# A two-helix minibinder against a Chryseobacterium DUF3805 protein

The surface this binder covers is a stretch of β-strands and the loops beside them, where aromatic side chains lie among many acidic ones. It belongs to a DUF3805 domain-containing protein from Chryseobacterium, and the sequence shown may be a single domain of it. The binder has 66 residues and lays two helices across this surface.

Target sequence: MFNNTIEKIDFLRFFLGNSNGKSAELIIDKGFVYISEYFGYFKEILQNPDKKISENSEKQLISTFEEIGIHGWKENYINDEIFEGKEWELEMKINDEQKHYYFFGYEEYPLQTGDSTSLNYSAEFRKLLQTLNSVCKSKCFA

Starting binder: SKLERARKAYERFLEEYKEQAEIYESFDDIDDPEVREEYKYFYEQGLKRIAFPLRLLKKRLKKLES

Backbone model:
């Protein structure tokens, strides 16, 4: 029996940031959306949930994850040529916590090829950020 | 130089790690367990995030200095 399809997102945490600049984090936990923007790697202030995720936003997220091929992503994407680069993390529990994904990146992005990877997001990563920003209803992730 | 930039970055990350780890240890003094555990959670994430460039730079410095 094939079950590669994402039917439900129980938990999502996405972080994109760096140690000496803006960082942003989105958490979706049991439908509640938590958005934070801060400086560096350390969040300093507790935040209340900003909203409950709509059914349309959750469907958009699921559609995006399937479109970008999330099931085939490696756990790590590391560019070791950059000293003070951006980190990203995506943690996700789906289908009543039957699957748990964790991805970590450092100046390297899924399905990226070519010679200038540290300067540009991959198309797949850009699509993810655009969808997450739509969920946030702001441009949290640039 | 690339070596000098890597040393600077390593020292900056190491100094920040030590400072933040000290703040993290102070959370044991927080009386409210819900506040204590939430602060610990966020700082553990931050310490993990900074530990990565520390490991990366340590390996890079060994290569550049050899």
């Amino acid at each position: 029996m094939f079950n590669n399809t994402i039917e439900k997102i129980d938990f999502l945490r996405f972080f994109l940031g760096n140690s000496n600049g803006k960082s942003a984090e989105l958490i979706i936990d049991k439908g509640f959306v938590y958005i934070s923007e801060y400086f560096g790697y350390f969040k300093e202030i507790l935040q209340n949930p900003d909203k409950k995720i709509s059914e349309n936003s959750e469907k958009q997220l699921i559609s995006t994850f399937e479109e970008i091929g999330i099931h085939g992503w490696k756990e790590n994407y590391i560019n070791d040529e950059i000293f003070e680069g951006k980190e990203w993390e995506l943690e996700m529990k789906i289908n009543d916590e039957q699957k748990h994904y964790y991805f970590f990146g450092y100046e390297e992005y899924p399905l990226q090829t070519g010679d200038s990877t540290s300067l540009n997001y991959s198309a797949e990563f850009r699509k993810l950020l655009q969808t997450l920003n739509s969920v946030c209803k702001s441009k949290c992730f640039a | 130089s690339k070596l000098e930039r890597a040393r600077k970055a390593y020292e900056r990350f190491l100094e920040e790690y030590k400072e933040q780890a000290e703040i993290y240890e102070s959370f044991d003094d927080i009386d409210d367990p819900e506040v204590r555990e939430e602060y610990k959670y966020f700082y553990e994430q931050g310490l993990k995030r900074i530990a990565f460039p520390l490991r990366l730079l340590k390996k890079r410095l060994k290569k550049l200095e050899s």

All structures and binding effects described here come from computation, and none has been measured. Each variant makes one change to the template, meaning the best design so far, and is compared with it. The first template is the starting binder.

## R49G

Predicted binding is sharply reduced by R49G. In the template, Arg49 reaches from helix 2 to form salt bridges with the target's Glu25 and Glu89. It also hydrogen-bonds to target Tyr38 and the backbone of Tyr41, and lies against Phe15 and Tyr41, despite the like charge of target Arg13 nearby.

With glycine, the binder can no longer be placed on the target with confidence. Losing the side chain removes the means of making these contacts, and glycine may also loosen the helix.

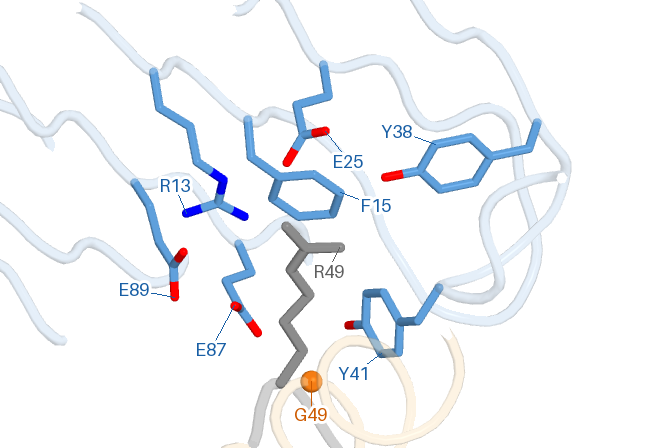
R49G among target Arg13, Phe15, Glu25, Tyr38, Tyr41 and Glu89, with the old side chain in gray, the new one in orange and target residues in blue. Each close-up shows one of several predicted models, with close polar atoms joined by dashes; a bond that most other predictions lack is treated as absent in the text.

## F42A

F42A leaves predicted binding essentially unchanged. The binder's Phe42, on helix 2, rests against Lys43 in a target loop, whereas alanine only grazes target Ile45. Since so large a ring can go at no clear cost, its packing probably contributes little. The template keeps phenylalanine.

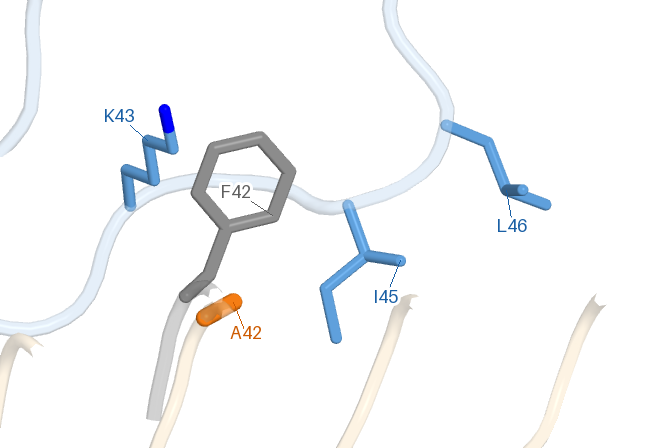
F42A beside target Lys43, Ile45 and Leu46.

## F42H

The F42H variant ranks about level with the template. Histidine leans on target Lys43 as phenylalanine does, offering a smaller, more polar ring but no new interaction. Together with the alanine result, this suggests that the position is indifferent to having a ring. The change is not adopted.

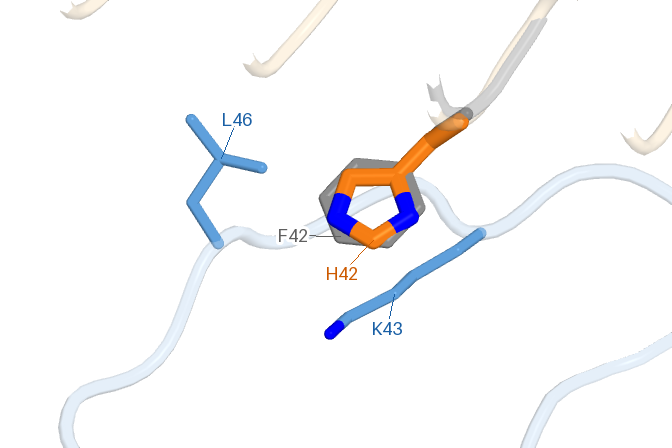
F42H with target Lys43 and Leu46.

## R60Q

Predicted affinity increases with R60Q. Near the end of helix 2, Arg60 hydrogen-bonds to the backbone of target Asp80, forms a salt bridge with Glu81 and lies against Phe83. Glutamine retains the backbone bond and the Phe83 contact but gives up the salt bridge.

Those contacts alone do not explain the gain. One possibility is that Glu81 needs no partner from this position, because the binder's Lys2 pairs with it in the new model. R60Q is carried forward into the template.

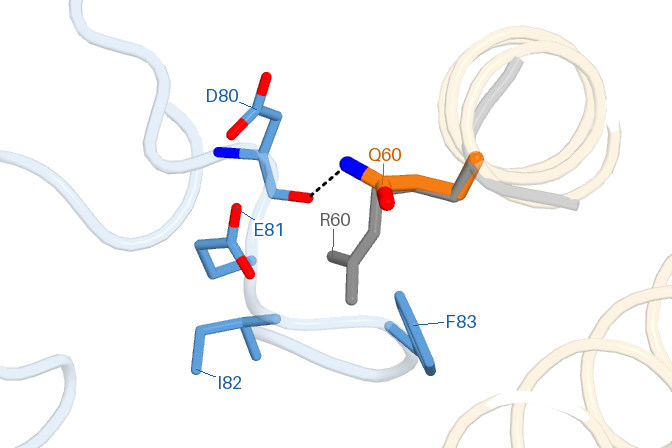
R60Q against target Asp80, Glu81, Ile82 and Phe83.

## K2E

K2E underperforms by a wide margin in silico. Lys2, at the start of helix 1, forms a salt bridge with target Glu81 and rests on Phe83. Glutamate loses the charge pair and only brushes the ring. The binder's Gln60 also loses its bond to the target's Asp80 backbone, while binder Arg49 gains a contact with target Glu87.

A negative charge facing this acidic loop is the likely problem, particularly now that position 60 is neutral. Lys2 stays.

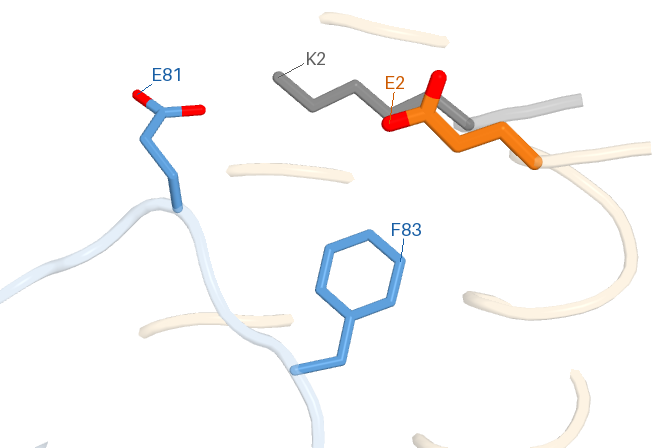
K2E near target Glu81 and Phe83.

## G46A

G46A is expected to hurt binding severely. The binder's Gly46 sits in helix 2, in faint contact with target Tyr41 and Phe42. Alanine's methyl group presses on target Phe42, but the binder's Leu47 loses its contact with that ring, and binder Arg49 loses its hydrogen bond to the target's Tyr41 backbone.

Alanine normally suits a helix better than glycine does. Here the absence of a side chain probably lets the helix approach the target closely, so that even a methyl group acts as a wedge. Glycine is retained.

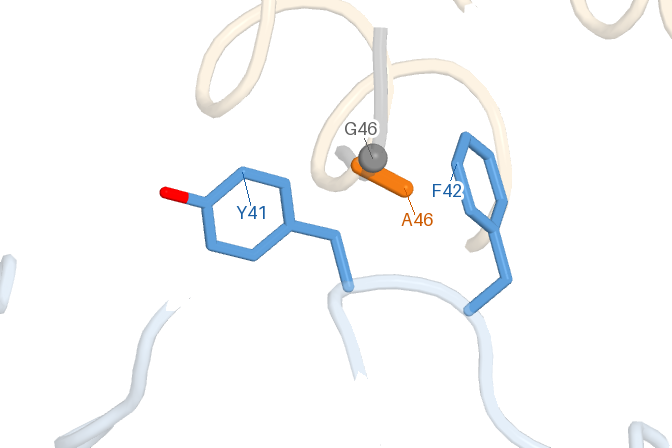
G46A facing target Tyr41 and Phe42.

## L56E

With L56E, predicted affinity decreases steeply. Leu56, on helix 2, nestles against target Asp80 and Tyr106. Glutamate gives up that packing and brings a negative charge close to Asp80. Repulsion and the loss of a nonpolar contact plausibly act together, and a new contact between binder Arg49 and target Glu87 does not compensate. The template is left as it is.

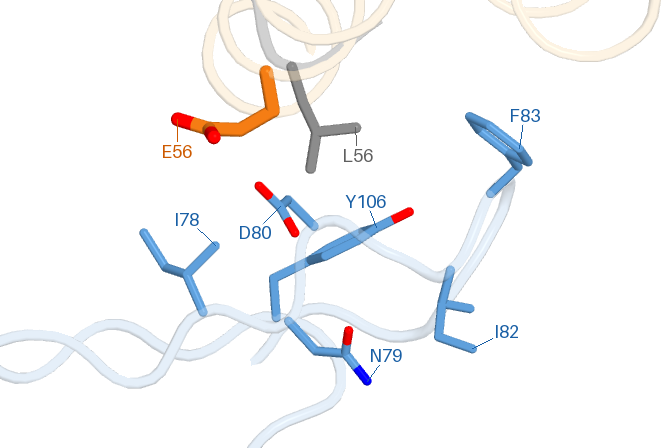
L56E with target Ile78, Asp80, Ile82, Phe83 and Tyr106.

## A6L

The A6L variant ranks worse than the template. Ala6, on helix 1, touches target Phe83, and leucine does too, but the surroundings shift. The binder's Lys2 loses its hold on target Glu81 and Phe83, and binder Ala9 comes away from target Glu84.

Further off, the binder's Tyr41 and Gln45 gain hydrogen bonds to target Arg13, and its Phe42 meets target Ile27. The pattern suggests that the bulkier side chain levers helix 1 off the acidic loop, trading useful contacts for less useful ones. Alanine stays.

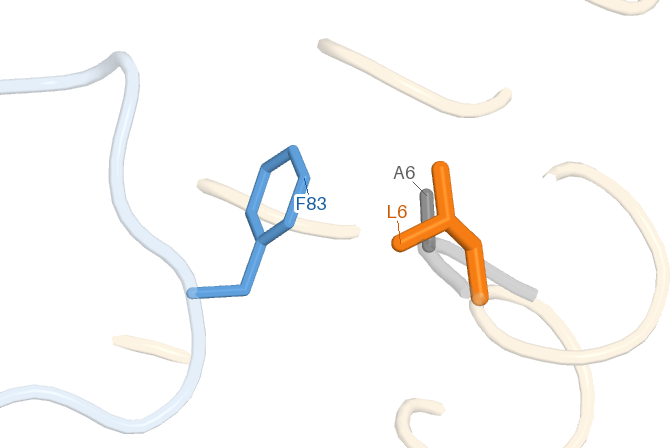
A6L next to target Phe83.

## A9G

Predicted binding is reduced by A9G. One turn further along helix 1, Ala9 sits against target Glu84, which glycine hardly reaches. The binder's Tyr43 picks up a contact with target Ile45, but this does not make up the difference. The methyl group probably serves both to fill a small space and to stabilize the helix, and the template keeps it.

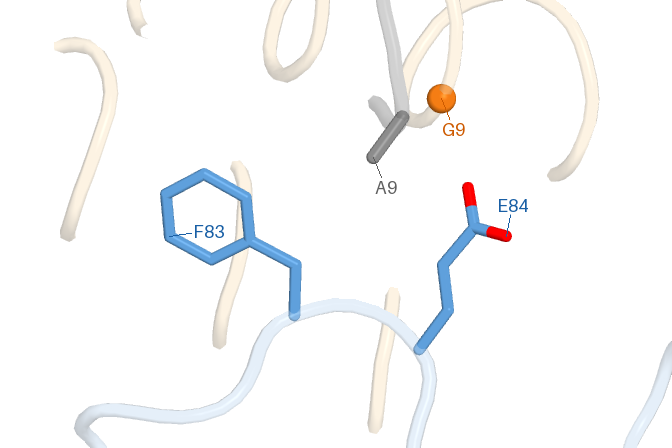
A9G alongside target Phe83 and Glu84.

## L56H

L56H underperforms the template in silico. Where leucine contacts both Asp80 and Tyr106 of the target, histidine keeps only Asp80 and adds a hydrogen bond to the backbone of Ile82. The binder's Gln60 meanwhile loses its bond to the Asp80 backbone.

Both replacements at position 56 forfeit the Tyr106 contact, which points to a preference for nonpolar packing. The smaller penalty with histidine is consistent with its lack of a negative charge. Leucine remains.

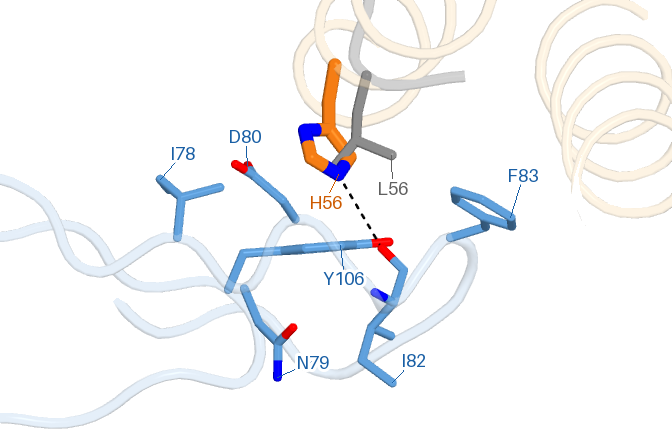
L56H among target Ile78, Asp80, Ile82, Phe83 and Tyr106.

## R49V

R49V ranks far worse than the template. Valine makes no consistent contact with the target, and the binder is modelled in a different pose. A short, branched, nonpolar side chain cannot reproduce arginine's reach to target Glu25 and Glu89 or its hydrogen bonds. Restoring some bulk therefore seems insufficient at this position, and the change is dropped.

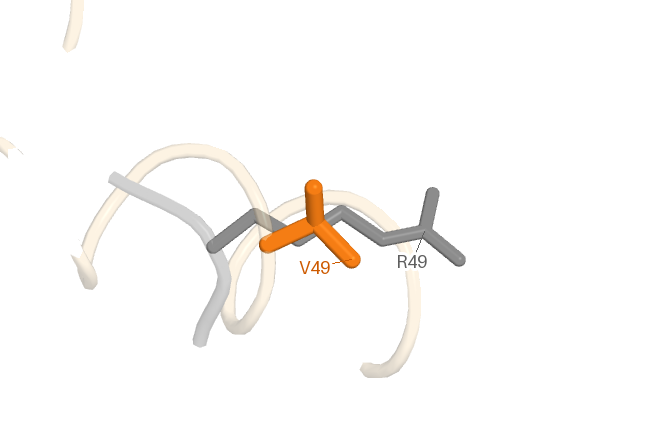
R49V, with the old binder superposed on the variant's pose and no target residue near enough to draw.

## R49E

Predicted affinity decreases drastically with R49E, and the model finds no reliable placement for the binder. Glutamate might seem a good partner for target Arg13, but in the template's arrangement it would also face Glu25 and Glu89, the acids that pair with arginine.

Glycine, valine and glutamate all upset the modelled complex, which suggests that Arg49 anchors it. The template keeps arginine.

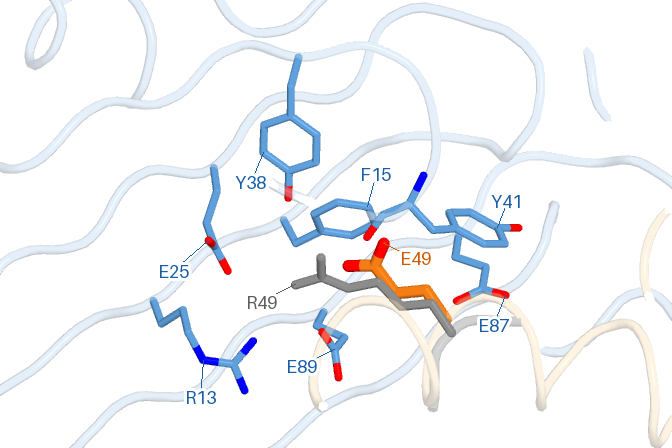
R49E, with the variant superposed on the earlier design's pose, beside target Arg13, Phe15, Glu25, Tyr38, Tyr41 and Glu89.

## Q20N

Q20N makes no clear difference to predicted binding. Gln20, on helix 1, lies against target Phe42, and the shorter asparagine still reaches it. The binder's Arg49 loses its hydrogen bond to the target's Tyr41 backbone without an evident penalty, so the loss of that bond probably cannot by itself explain the G46A result. Glutamine stays in the template.

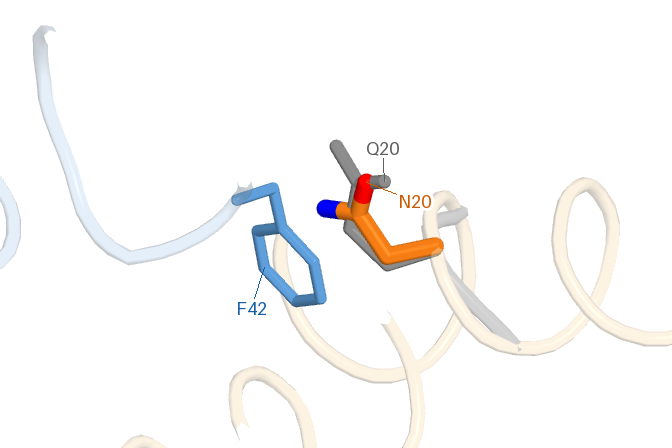
Q20N beside target Phe42.

## A9M

A9M is expected to hurt binding. Methionine keeps alanine's contact with target Glu84 and extends to Phe83. However, the binder's Ala6 loses its own contact with Phe83, and binder Lys2 loses its salt bridge to target Glu81. A new contact between binder Phe42 and target Ile27 does not offset this.

As with A6L, added bulk appears to crowd out neighbouring residues on helix 1. With glycine also ranking worse, alanine looks well sized for position 9 and is kept.

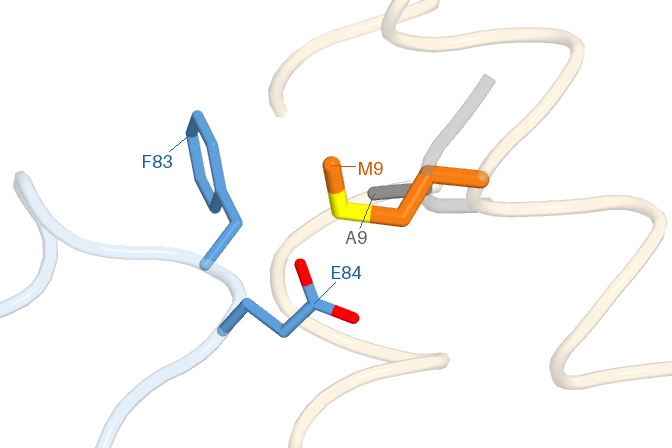
A9M against target Phe83 and Glu84.

## F42N

F42N outperforms the template in silico. In the current template, the binder's Phe42 lies against target Lys43 and Leu46. Asparagine stays against Lys43 and adds a hydrogen bond to its backbone. The binder's Tyr39 now contacts target Leu46, and binder Arg49 gains a contact with target Glu87.

Alanine and histidine, tried on the starting design, made no such bond and brought no gain. The likely advantage is thus a short amide placed to meet the loop's backbone. F42N joins R60Q in the template.

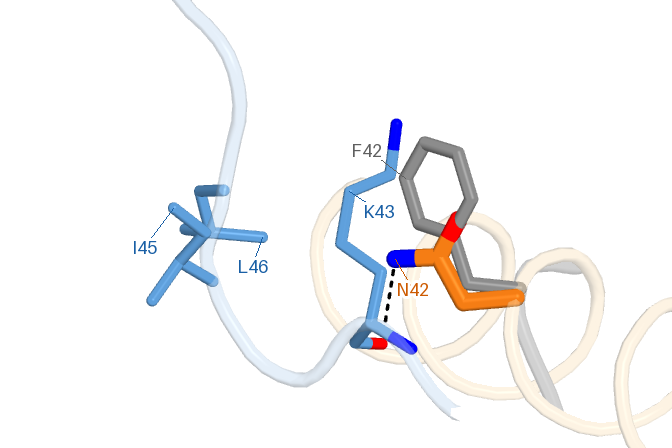
F42N with target Lys43, Ile45 and Leu46.

## Q20N with Asn42 present

On the updated template, Q20N again leaves predicted binding about the same. Either amide rests on target Phe42, and the binder's Arg49 once more loses its bond to the target's Tyr41 backbone. The small difference in length seems unimportant in both backgrounds, so Gln20 is retained.

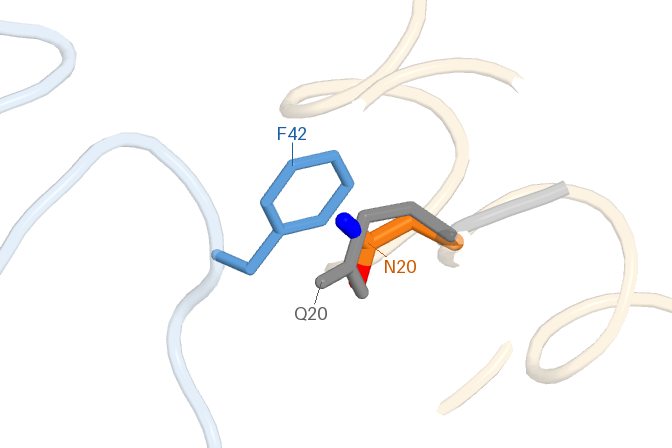
Q20N near target Phe42 in the Asn42 background.

## The resulting design

The best design overall is F42N+R60Q. It ranks far better than the starting binder, and its interface is predicted with confidence.

Final binder: SKLERARKAYERFLEEYKEQAEIYESFDDIDDPEVREEYKYNYEQGLKRIAFPLRLLKKQLKKLES

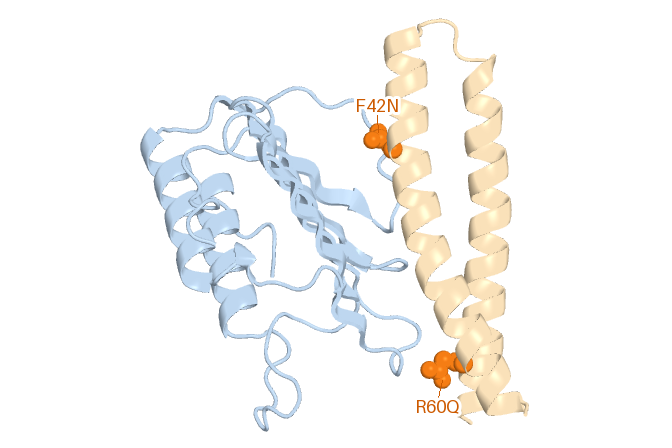
The whole final complex, with the target in pale blue, the binder in pale orange and the side chains that differ from the start as orange spheres.

## What this target wants from a binder

Above all, the predictions favor arginine at binder position 49, paired with target Glu25 and Glu89 and set among Phe15, Tyr38 and Tyr41. They favor glycine at 46, where helix 2 passes close to target Tyr41 and Phe42, and nonpolar leucine at 56 against target Tyr106. The binder's Phe52 also lies on target Ile78, Phe104 and Tyr106, and its Lys48 pairs with target Glu89, though neither position is tested.

Along the target loop from Asp80 to Glu84, the models prefer a positive charge at binder position 2 and compact alanines at 6 and 9. Neutral amides are favored where they can bond to the target's backbone, with Gln60 meeting Asp80 and Asn42 meeting Lys43. Binder position 20 accepts either glutamine or asparagine.

The predictions argue against acidic side chains at binder positions 2, 49 and 56, against histidine at 56 and glycine at 9, and against any of the tested replacements for Arg49. They also disfavor extra bulk at 6, 9 and 46, where a larger side chain comes at the cost of its neighbours' contacts.